Side-chain replacements in a minibinder against PolC

A loop histidine, next in sequence to a lysine and an arginine, marked the binding site on the target, the PolC-type DNA polymerase III from Eubacteriales. The binder was a 90-residue helical miniprotein. All structures and binding outcomes described here were computed, and none was measured.

Target sequence: MYKKGDFHIHSTFSDGGHNPKEIVMLSKKRNVDIIALTDHNNTDGIDEAISSGKQLGIKVIPGVELSTRYNDSRVHVLGYFKDDSYKNELLIEILRNVKRHKISSIKRLLGKSINFESKKDVLSVETGIEILKFFGATVILAHPVLLTKNHFQEIVKLNFDGLEAKYFSNTDEDTEYFLEVARNRNWIYTAGSDFHSCSEPFRAHGMIGDIFLNEQEILNFLVQGNLLHV

Starting binder: MSKADREAVELYDKIALLLLEEADELDEMLAAGGGGEYDRRRARFREILDEIIEFAYDEYVNHPNREVKKAALRLVNTAEDAYYEMFDRR

The two are predicted to dock like this:
């Protein structure tokens, strides 16, 4: 059974400072036995992380951090994949277009399958959730502590599966609040360091395992997220 | 929370908004063919992002007020995302 899990980590496949093998090695050194690799709009590092994890006894959950907007604010949405859907060529093309700010191309690829909001040429939070769910991902609101209260009150109404209740910049009061939100909504919750690099200035984020799910919390996440088979 | 703290939160969130607006304008200029003005503004934007990341990070680490620290971290994340998306670090 897993003892410590960190489900929000970036690699050199986006804006992190370490390749996936190095991330797995660092996880081992820090006694974290299950992780998710969640690069911005990118799943290309996941196979390397999984392969390295098998060699070192570290479980790797496939993930992504999708860039979206709510009004004029950046909102990140985490996706956790139940199978090899993270390799789906259509998903990869969509993520590439999210990174490149080519929302019209995303709408063209998926417009019959997903409702797109039409007034701004930006990926809305709601559409981001729909994209990830279309590919079978479990969908988690990233670092809600970084939303203003007004934005959080509106965003929490959307069709998320849960939220990142434990985050490196949370106070204990922040964490208790988000755990209560998850409990009241019967939502999944995760923990994430948002790790980028061991080097300054990226020390503005957590180190792998600074914030974690414990054994029971990991089991609850994997069961309720339908991620036990991963 | 003091008046100065509220003003700081509002300022940092306003700066974050302006960064997103500049990134969007740069994207539009590139889609229209780019050019010398695009190249100049893009280079200036990189400098601005570097300066803002350094400033906002210091505010996050050192500011005594929790809400100001949260706003500073929002600004750090917005600036870092813009930096990655615009400059790809390759």
């Amino acid at each position: 059974m897993y003892k410590k899990g960190d489900f929000h980590i970036h690699s050199t496949f986006s804006d992190g400072g370490h390749n996936p093998k190095e991330i797995v090695m660092l996880s081992k050194k820090r006694n974290v036995d299950i992780i998710a690799l969640t690069d911005h709009n990118n799943t290309d590092g996941i196979d390397e992380a999984i392969s390295s994890g098998k060699q070192l006894g570290i479980k790797v959950i496939p993930g992504v951090e999708l860039s979206t907007r709510y009004n004029d604010s950046r909102v990140h949405v985490l996706g956790y994949f139940k199978d090899d859907s993270y390799k789906n060529e259509l998903l990869i093309e969509i993520l590439r277009n999210v990174k490149r700010h080519k929302i019209s191309s995303i709408k063209r690829l998926l417009g019959k399958s997903i409702n797109f909001e039409s007034k701004k040429d930006v990926l809305s939070v709601e559409t981001g959730i729909e994209i990830l769910k279309f590919f079978g991902a479990t969908v988690i609101l990233a670092h809600p502590v970084l939303l203003t209260k007004n934005h959080f009150q509106e965003i929490v109404k959307l069709n998320f599966d849960g939220l990142e209740a434990k985050y490196f910049s949370n106070t204990d009061e922040d964490t208790e609040y988000f755990l209560e939100v998850a409990r009241n909504r019967n939502w999944i919750y995760t923990a994430g360091s948002d790790f980028h690099s061991c080097s300054e200035p990226f020390r503005a984020h957590g180190m792998i395992g600074d914030i974690f799910l414990n054994e029971q919390e990991i089991l609850n996440f994997l069961v309720q997220g339908n991620l036990l088979h991963v | 929370m003091s008046k100065a703290d509220r003003e700081a939160v509002e300022l940092y969130d306003k700066i974050a908004l302006l960064l997103l607006e500049e990134a969007d304008e740069l994207d539009e200029m590139l889609a229209a063919g780019g050019g010398g003005e695009y190249d100049r503004r893009r280079a200036r934007f990189r400098e601005i992002l570097d300066e803002i990341i350094e400033f906002a990070y210091d505010e996050y680490v050192n500011h005594p007020n929790r809400e100001v620290k949260k706003a500073a971290l929002r600004l750090v994340n917005t600036a870092e995302d813009a930096y990655y998306e615009m400059f790809d670090r390759r």

Each mutant was made from, and compared with, the template, meaning the best design up to that point.

1. Binder Leu73 to Ile and Glu85 to Gln both altered helix 3. The leucine had rested on target Leu146 and Phe168, while the glutamate had formed a salt bridge with target Arg74 and a hydrogen bond with that loop histidine, His101. The mutant ranked far lower. Ile73 reached only Leu146, and Gln85 kept His101, but neither it nor binder Asp81 now formed a salt bridge with Arg74. Weaker charge pairing probably contributed, although the two replacements could not be separated.

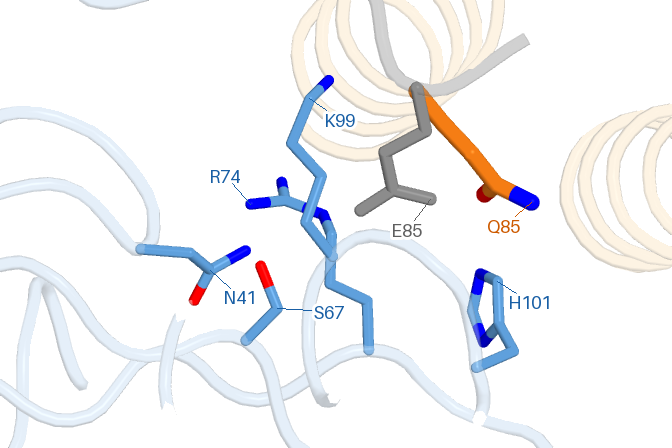
Glu85 to Gln near target Arg74 and His101, with the old side chain gray, the new one orange and target residues blue. Each close-up shows one of several predicted models, with close polar atoms joined by dashes; the text follows the consensus of the predictions, so the two can differ.

2. Binder Asp27 to Phe replaced a helix 1 residue that had hydrogen-bonded to target His101. The result was a large predicted gain, and this mutant became the template. Phe27 lay against target Arg100 and His101, and binder Leu20, Asp24 and Glu85 picked up contacts too. An aromatic ring offers a broad face to arginine and histidine, which was probably worth more than an exposed hydrogen bond.

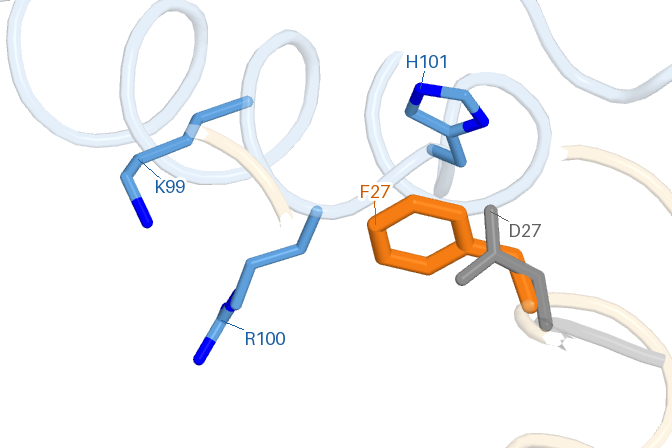
Asp27 to Phe beside target Lys99, Arg100 and His101.

3. Binder Leu20 to Asn was paired with Glu85 to Trp. Leu20, in helix 1, had touched target Arg69 and Ser73, and Glu85 had bonded to target Arg74, His101 and, through a backbone hydrogen bond, Lys99. Predicted affinity was much lower. Asn20 hydrogen-bonded to target Arg74 and the Asp72 backbone, whereas Trp85 leaned on target Ser67 and His101 with none of the glutamate's polar bonds. Putting a bulky neutral ring beside basic residues was a plausible cause, though it was not tested alone.

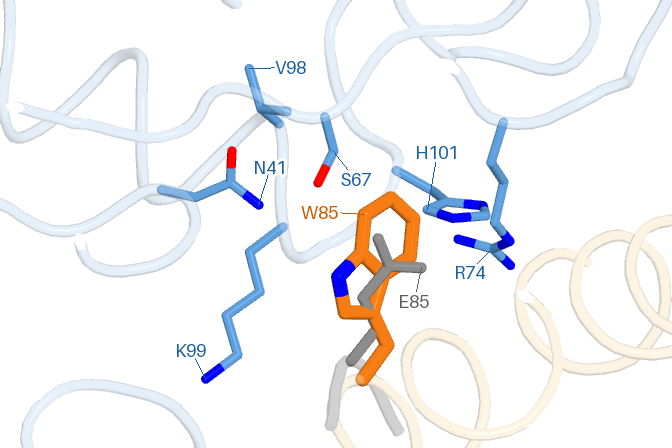
Glu85 to Trp among target Ser67, Arg74, Lys99 and His101.

4. Binder Asp24 to Trp, in helix 1, came with Tyr57 to Met, in helix 2. The aspartate had formed salt bridges with target Arg69 and Lys120. The tyrosine had contacted target Pro201 and Phe202 and hydrogen-bonded to the proline's backbone. This mutant came out behind in the prediction. Trp24 touched only target Asp121, and Met57 only target Ala204. Both positions had given up polar bonds, and either loss might have accounted for the result.

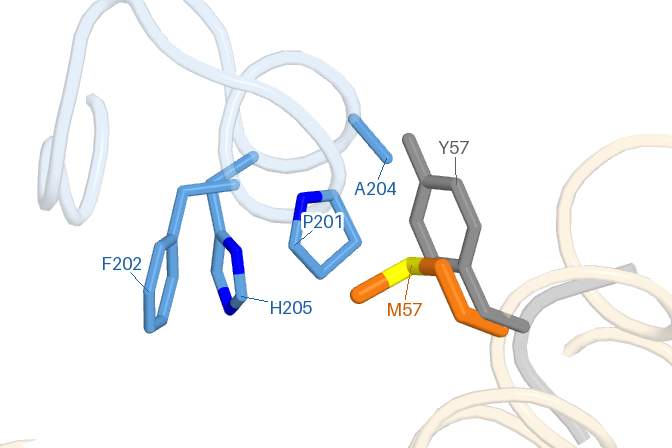
Tyr57 to Met near target Pro201, Phe202 and Ala204.

5. Binder Phe27 to Leu exchanged the ring lying on target Arg100 and His101 for a branched aliphatic group. The mutant was predicted to bind far more weakly. Leu27 still met His101 but no longer reached Arg100. Since both aspartate and leucine trailed phenylalanine, the position seemed to reward a large, flat surface more than hydrophobicity alone.

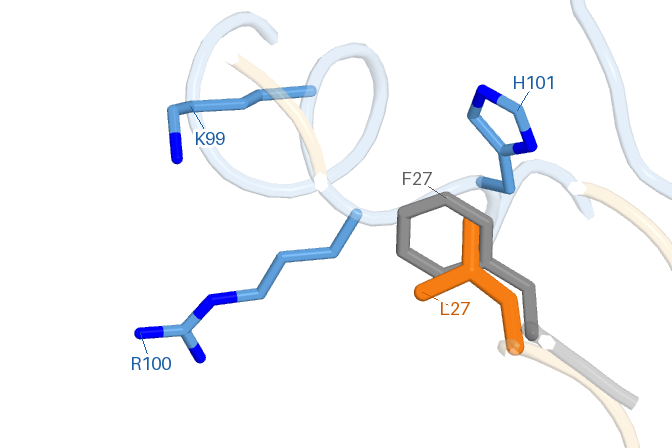
Phe27 to Leu beside target Lys99, Arg100 and His101.

6. Binder Tyr84 to Val changed a helix 3 residue that had nestled among target Ser14, Asp15, His40 and Lys99. A large predicted loss followed. Of those partners, Val84 retained only Asp15. Valine was probably too short to span these loops, and its β-branched shape is also less suited to a helix.

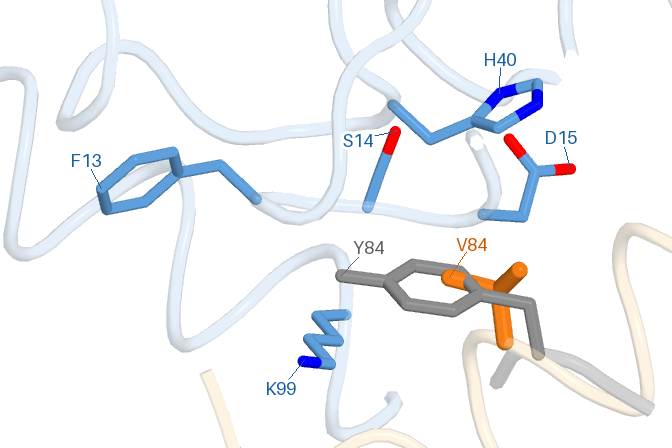
Tyr84 to Val among target Ser14, Asp15, His40 and Lys99.

7. Binder Leu17 to Lys was combined with Tyr84 to Asp. Leu17, in helix 1, had touched target Asp72, and Tyr84 had spanned target Ser14, Asp15, His40 and Lys99. The pair ranked much lower than the template. Lys17 gained a salt bridge with Asp72, while Asp84 touched Ser14 and made a backbone hydrogen bond with Lys99. As with valine, losing the ring was the likely cost, perhaps compounded by placing an acid near target Asp15.

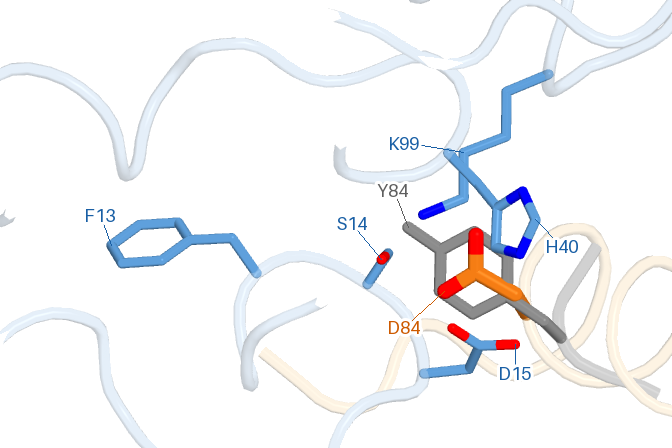
Tyr84 to Asp among target Ser14, Asp15, His40 and Lys99.

8. Binder Leu20 to Trp accompanied Asp81 to Tyr. The leucine had lain against target Arg69 and Ser73. The aspartate, in helix 3, had paired with target Arg74 and hydrogen-bonded to His76, close to the like charge of Asp15. This mutant fell far behind in the prediction. No reliable bound arrangement emerged, so its contacts could not be read. One or both large rings may have crowded the interface.

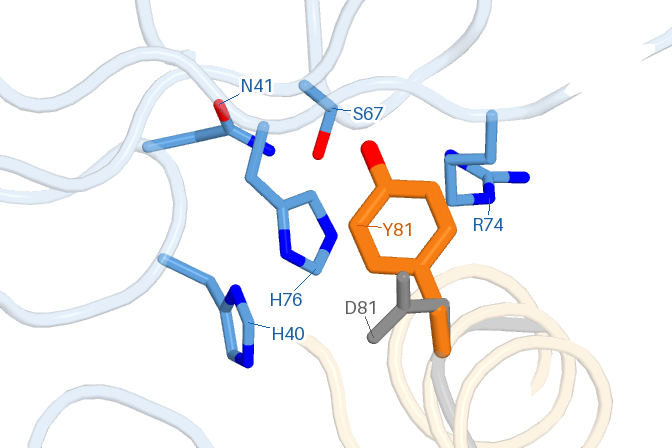
Asp81 to Tyr, laid onto the template's pose, near target His40, Arg74 and His76.

9. Binder Asp81 to Gln and Glu85 to Asp altered the two acids that had formed salt bridges with target Arg74. Predicted affinity was lower. Gln81 hydrogen-bonded to target Ser67, Arg74 and His76, and Asp85 kept the bonds to target Lys99 and His101, but both salt bridges were gone. The new neutral bonds apparently did not make up for leaving the arginine without a charged partner.

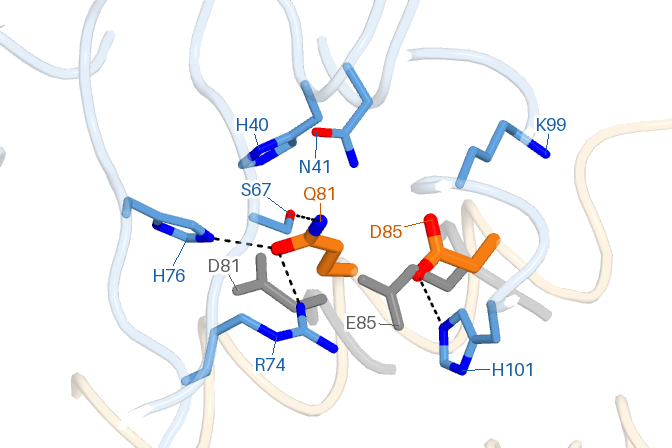
Asp81 to Gln and Glu85 to Asp near target Ser67, Arg74, His76 and His101.

10. Binder Asp88 to Ile replaced a residue in the loop after helix 3 that had formed a salt bridge with target Lys99. The mutant was predicted to bind much more weakly, and it could not be placed on the target with confidence. No contacts were therefore available to explain the drop. A branched hydrophobic group may simply have been a poor fit for this charged edge.

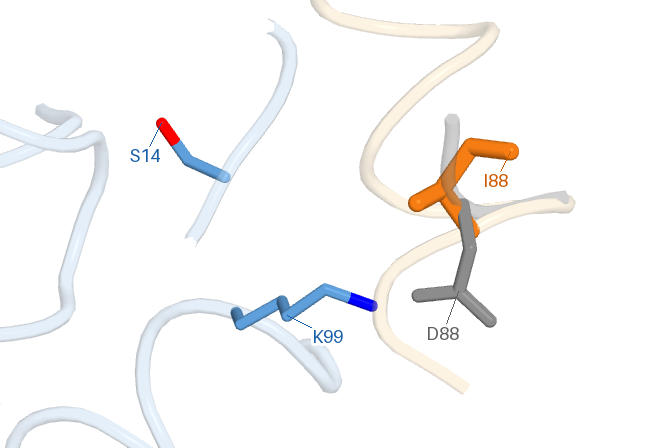
Asp88 to Ile, laid onto the template's pose, near target Ser14 and Lys99.

11. Binder Leu20 to Asn returned, this time with Asn77 to His in helix 3. Leu20 had contacted target Arg69 and Ser73, and Asn77 had hydrogen-bonded to target His205. The mutant came out ahead in the prediction, and both replacements joined Phe27 in the template. Asn20 stayed against Arg69 and hydrogen-bonded to target Arg74 and the Asp72 backbone, while His77 settled on target Leu146. These contacts seemingly outweighed the loss of binder Asp81's salt bridge and binder Leu73's contact with target Phe168, though neither replacement could be credited alone. Asn20 had made the same bonds in mutant 3, which pointed toward Trp85 as the liability there.

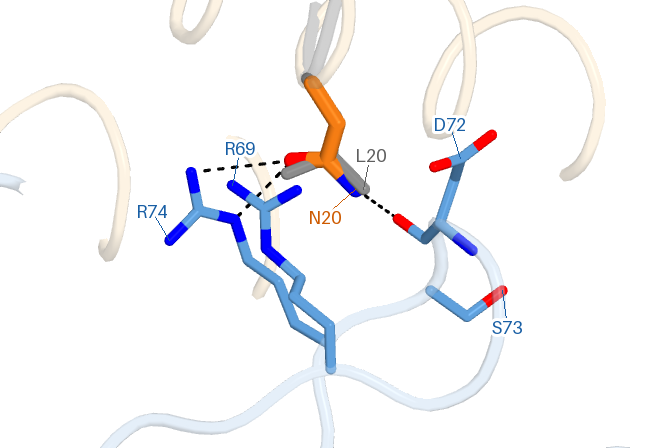
Leu20 to Asn beside target Arg69, Asp72, Ser73 and Arg74.

12. Binder Glu80 to Gln neutralized a helix 3 residue that had hydrogen-bonded to target His205. The ranking was essentially unchanged, and the template was kept. Gln80 only grazed target Pro201 and His205, suggesting that the charge and its hydrogen bond had added little overall.

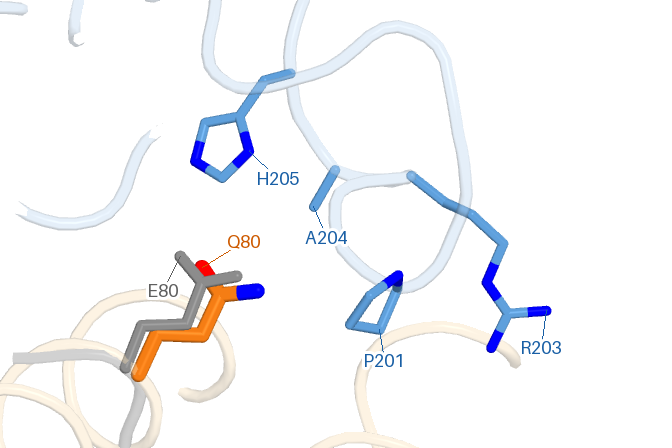
Glu80 to Gln near target Pro201 and His205.

13. Binder Leu17 to Ala and Asp88 to Gly shortened two residues. Leu17 had rested on target Asp72, and in this template Asp88 had only brushed target Lys99. Predicted affinity stayed about level, so neither replacement was carried forward. Ala17 still touched Asp72, Gly88 had no lasting contact, and binder Glu54 gained a salt bridge with target Arg203. Unless effects cancelled, neither old side chain was essential here, and mutant 10 may have suffered more from adding isoleucine than from removing aspartate.

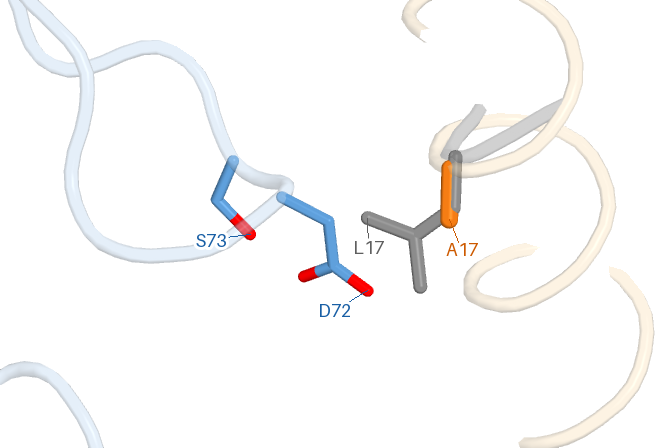
Leu17 to Ala beside target Asp72 and Ser73.

14. Binder Arg74 to Gln was joined by Glu85 to Asp. The binder's Arg74, in helix 3, had leaned on target Leu146, while Glu85 had engaged target His101 and the target's own Arg74. The prediction put this mutant about even with the template, which stayed in place. Gln74 kept the Leu146 contact and hydrogen-bonded to the backbone of target Arg74. Unlike in mutant 9, Asp85 preserved the salt bridge to that arginine, so the shorter acid seemed acceptable when the pairing survived.

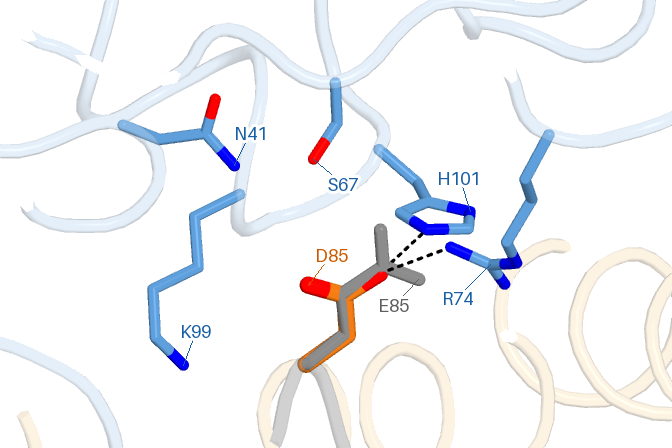
Glu85 to Asp near target Arg74, Lys99 and His101.

15. Binder Asn20 to Gln lengthened the amide that had touched target Arg69 and hydrogen-bonded to target Arg74 and the Asp72 backbone. The mutant ranked lower. Gln20 held on to both arginines but lost the backbone bond, and binder Leu17 slipped off Asp72. The extra methylene probably carried the amide out of position for bonding to both partners.

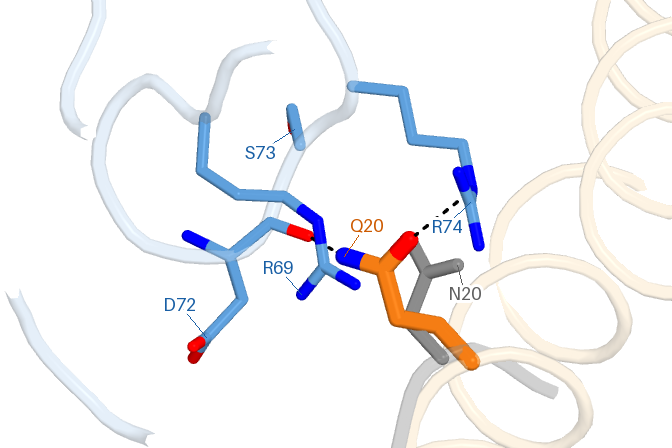
Asn20 to Gln beside target Arg69, Asp72, Ser73 and Arg74.

The best design overall was mutant 11, which carried Leu20 to Asn, Asp27 to Phe and Asn77 to His. It was predicted to bind far more tightly than the starting binder, and its interface was modelled with confidence.

Final binder: MSKADREAVELYDKIALLLNEEADELFEMLAAGGGGEYDRRRARFREILDEIIEFAYDEYVNHPNREVKKAALRLVHTAEDAYYEMFDRR

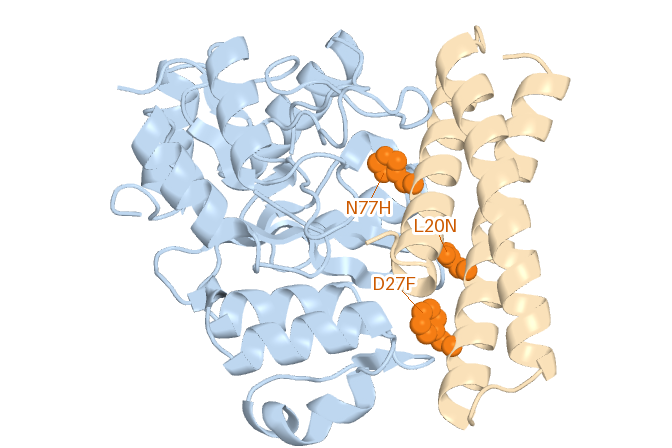
The whole final complex, with the target pale blue, the binder pale orange and the side chains that differ from the start as orange spheres.

The predictions favored aromatic rings at two binder positions, each supported by single replacements: Phe27 against target Arg100 and His101, and Tyr84 among target Ser14, Asp15, His40 and Lys99. At binder position 20 they preferred asparagine, which bonded to both target Asp72 and Arg74, over the longer glutamine. Paired replacements gave less direct support for binder His77 on target Leu146, an acid at position 85 able to reach target Arg74, and retaining binder Asp24, Tyr57 and Asp81. Binder positions 17, 74 and 80 appeared more forgiving.

The predictions disfavored smaller, nonaromatic side chains at binder positions 27 and 84, isoleucine at 88, combinations that put bulky rings at 20, 24, 81 or 85, and designs that left target Arg74 with no acidic partner.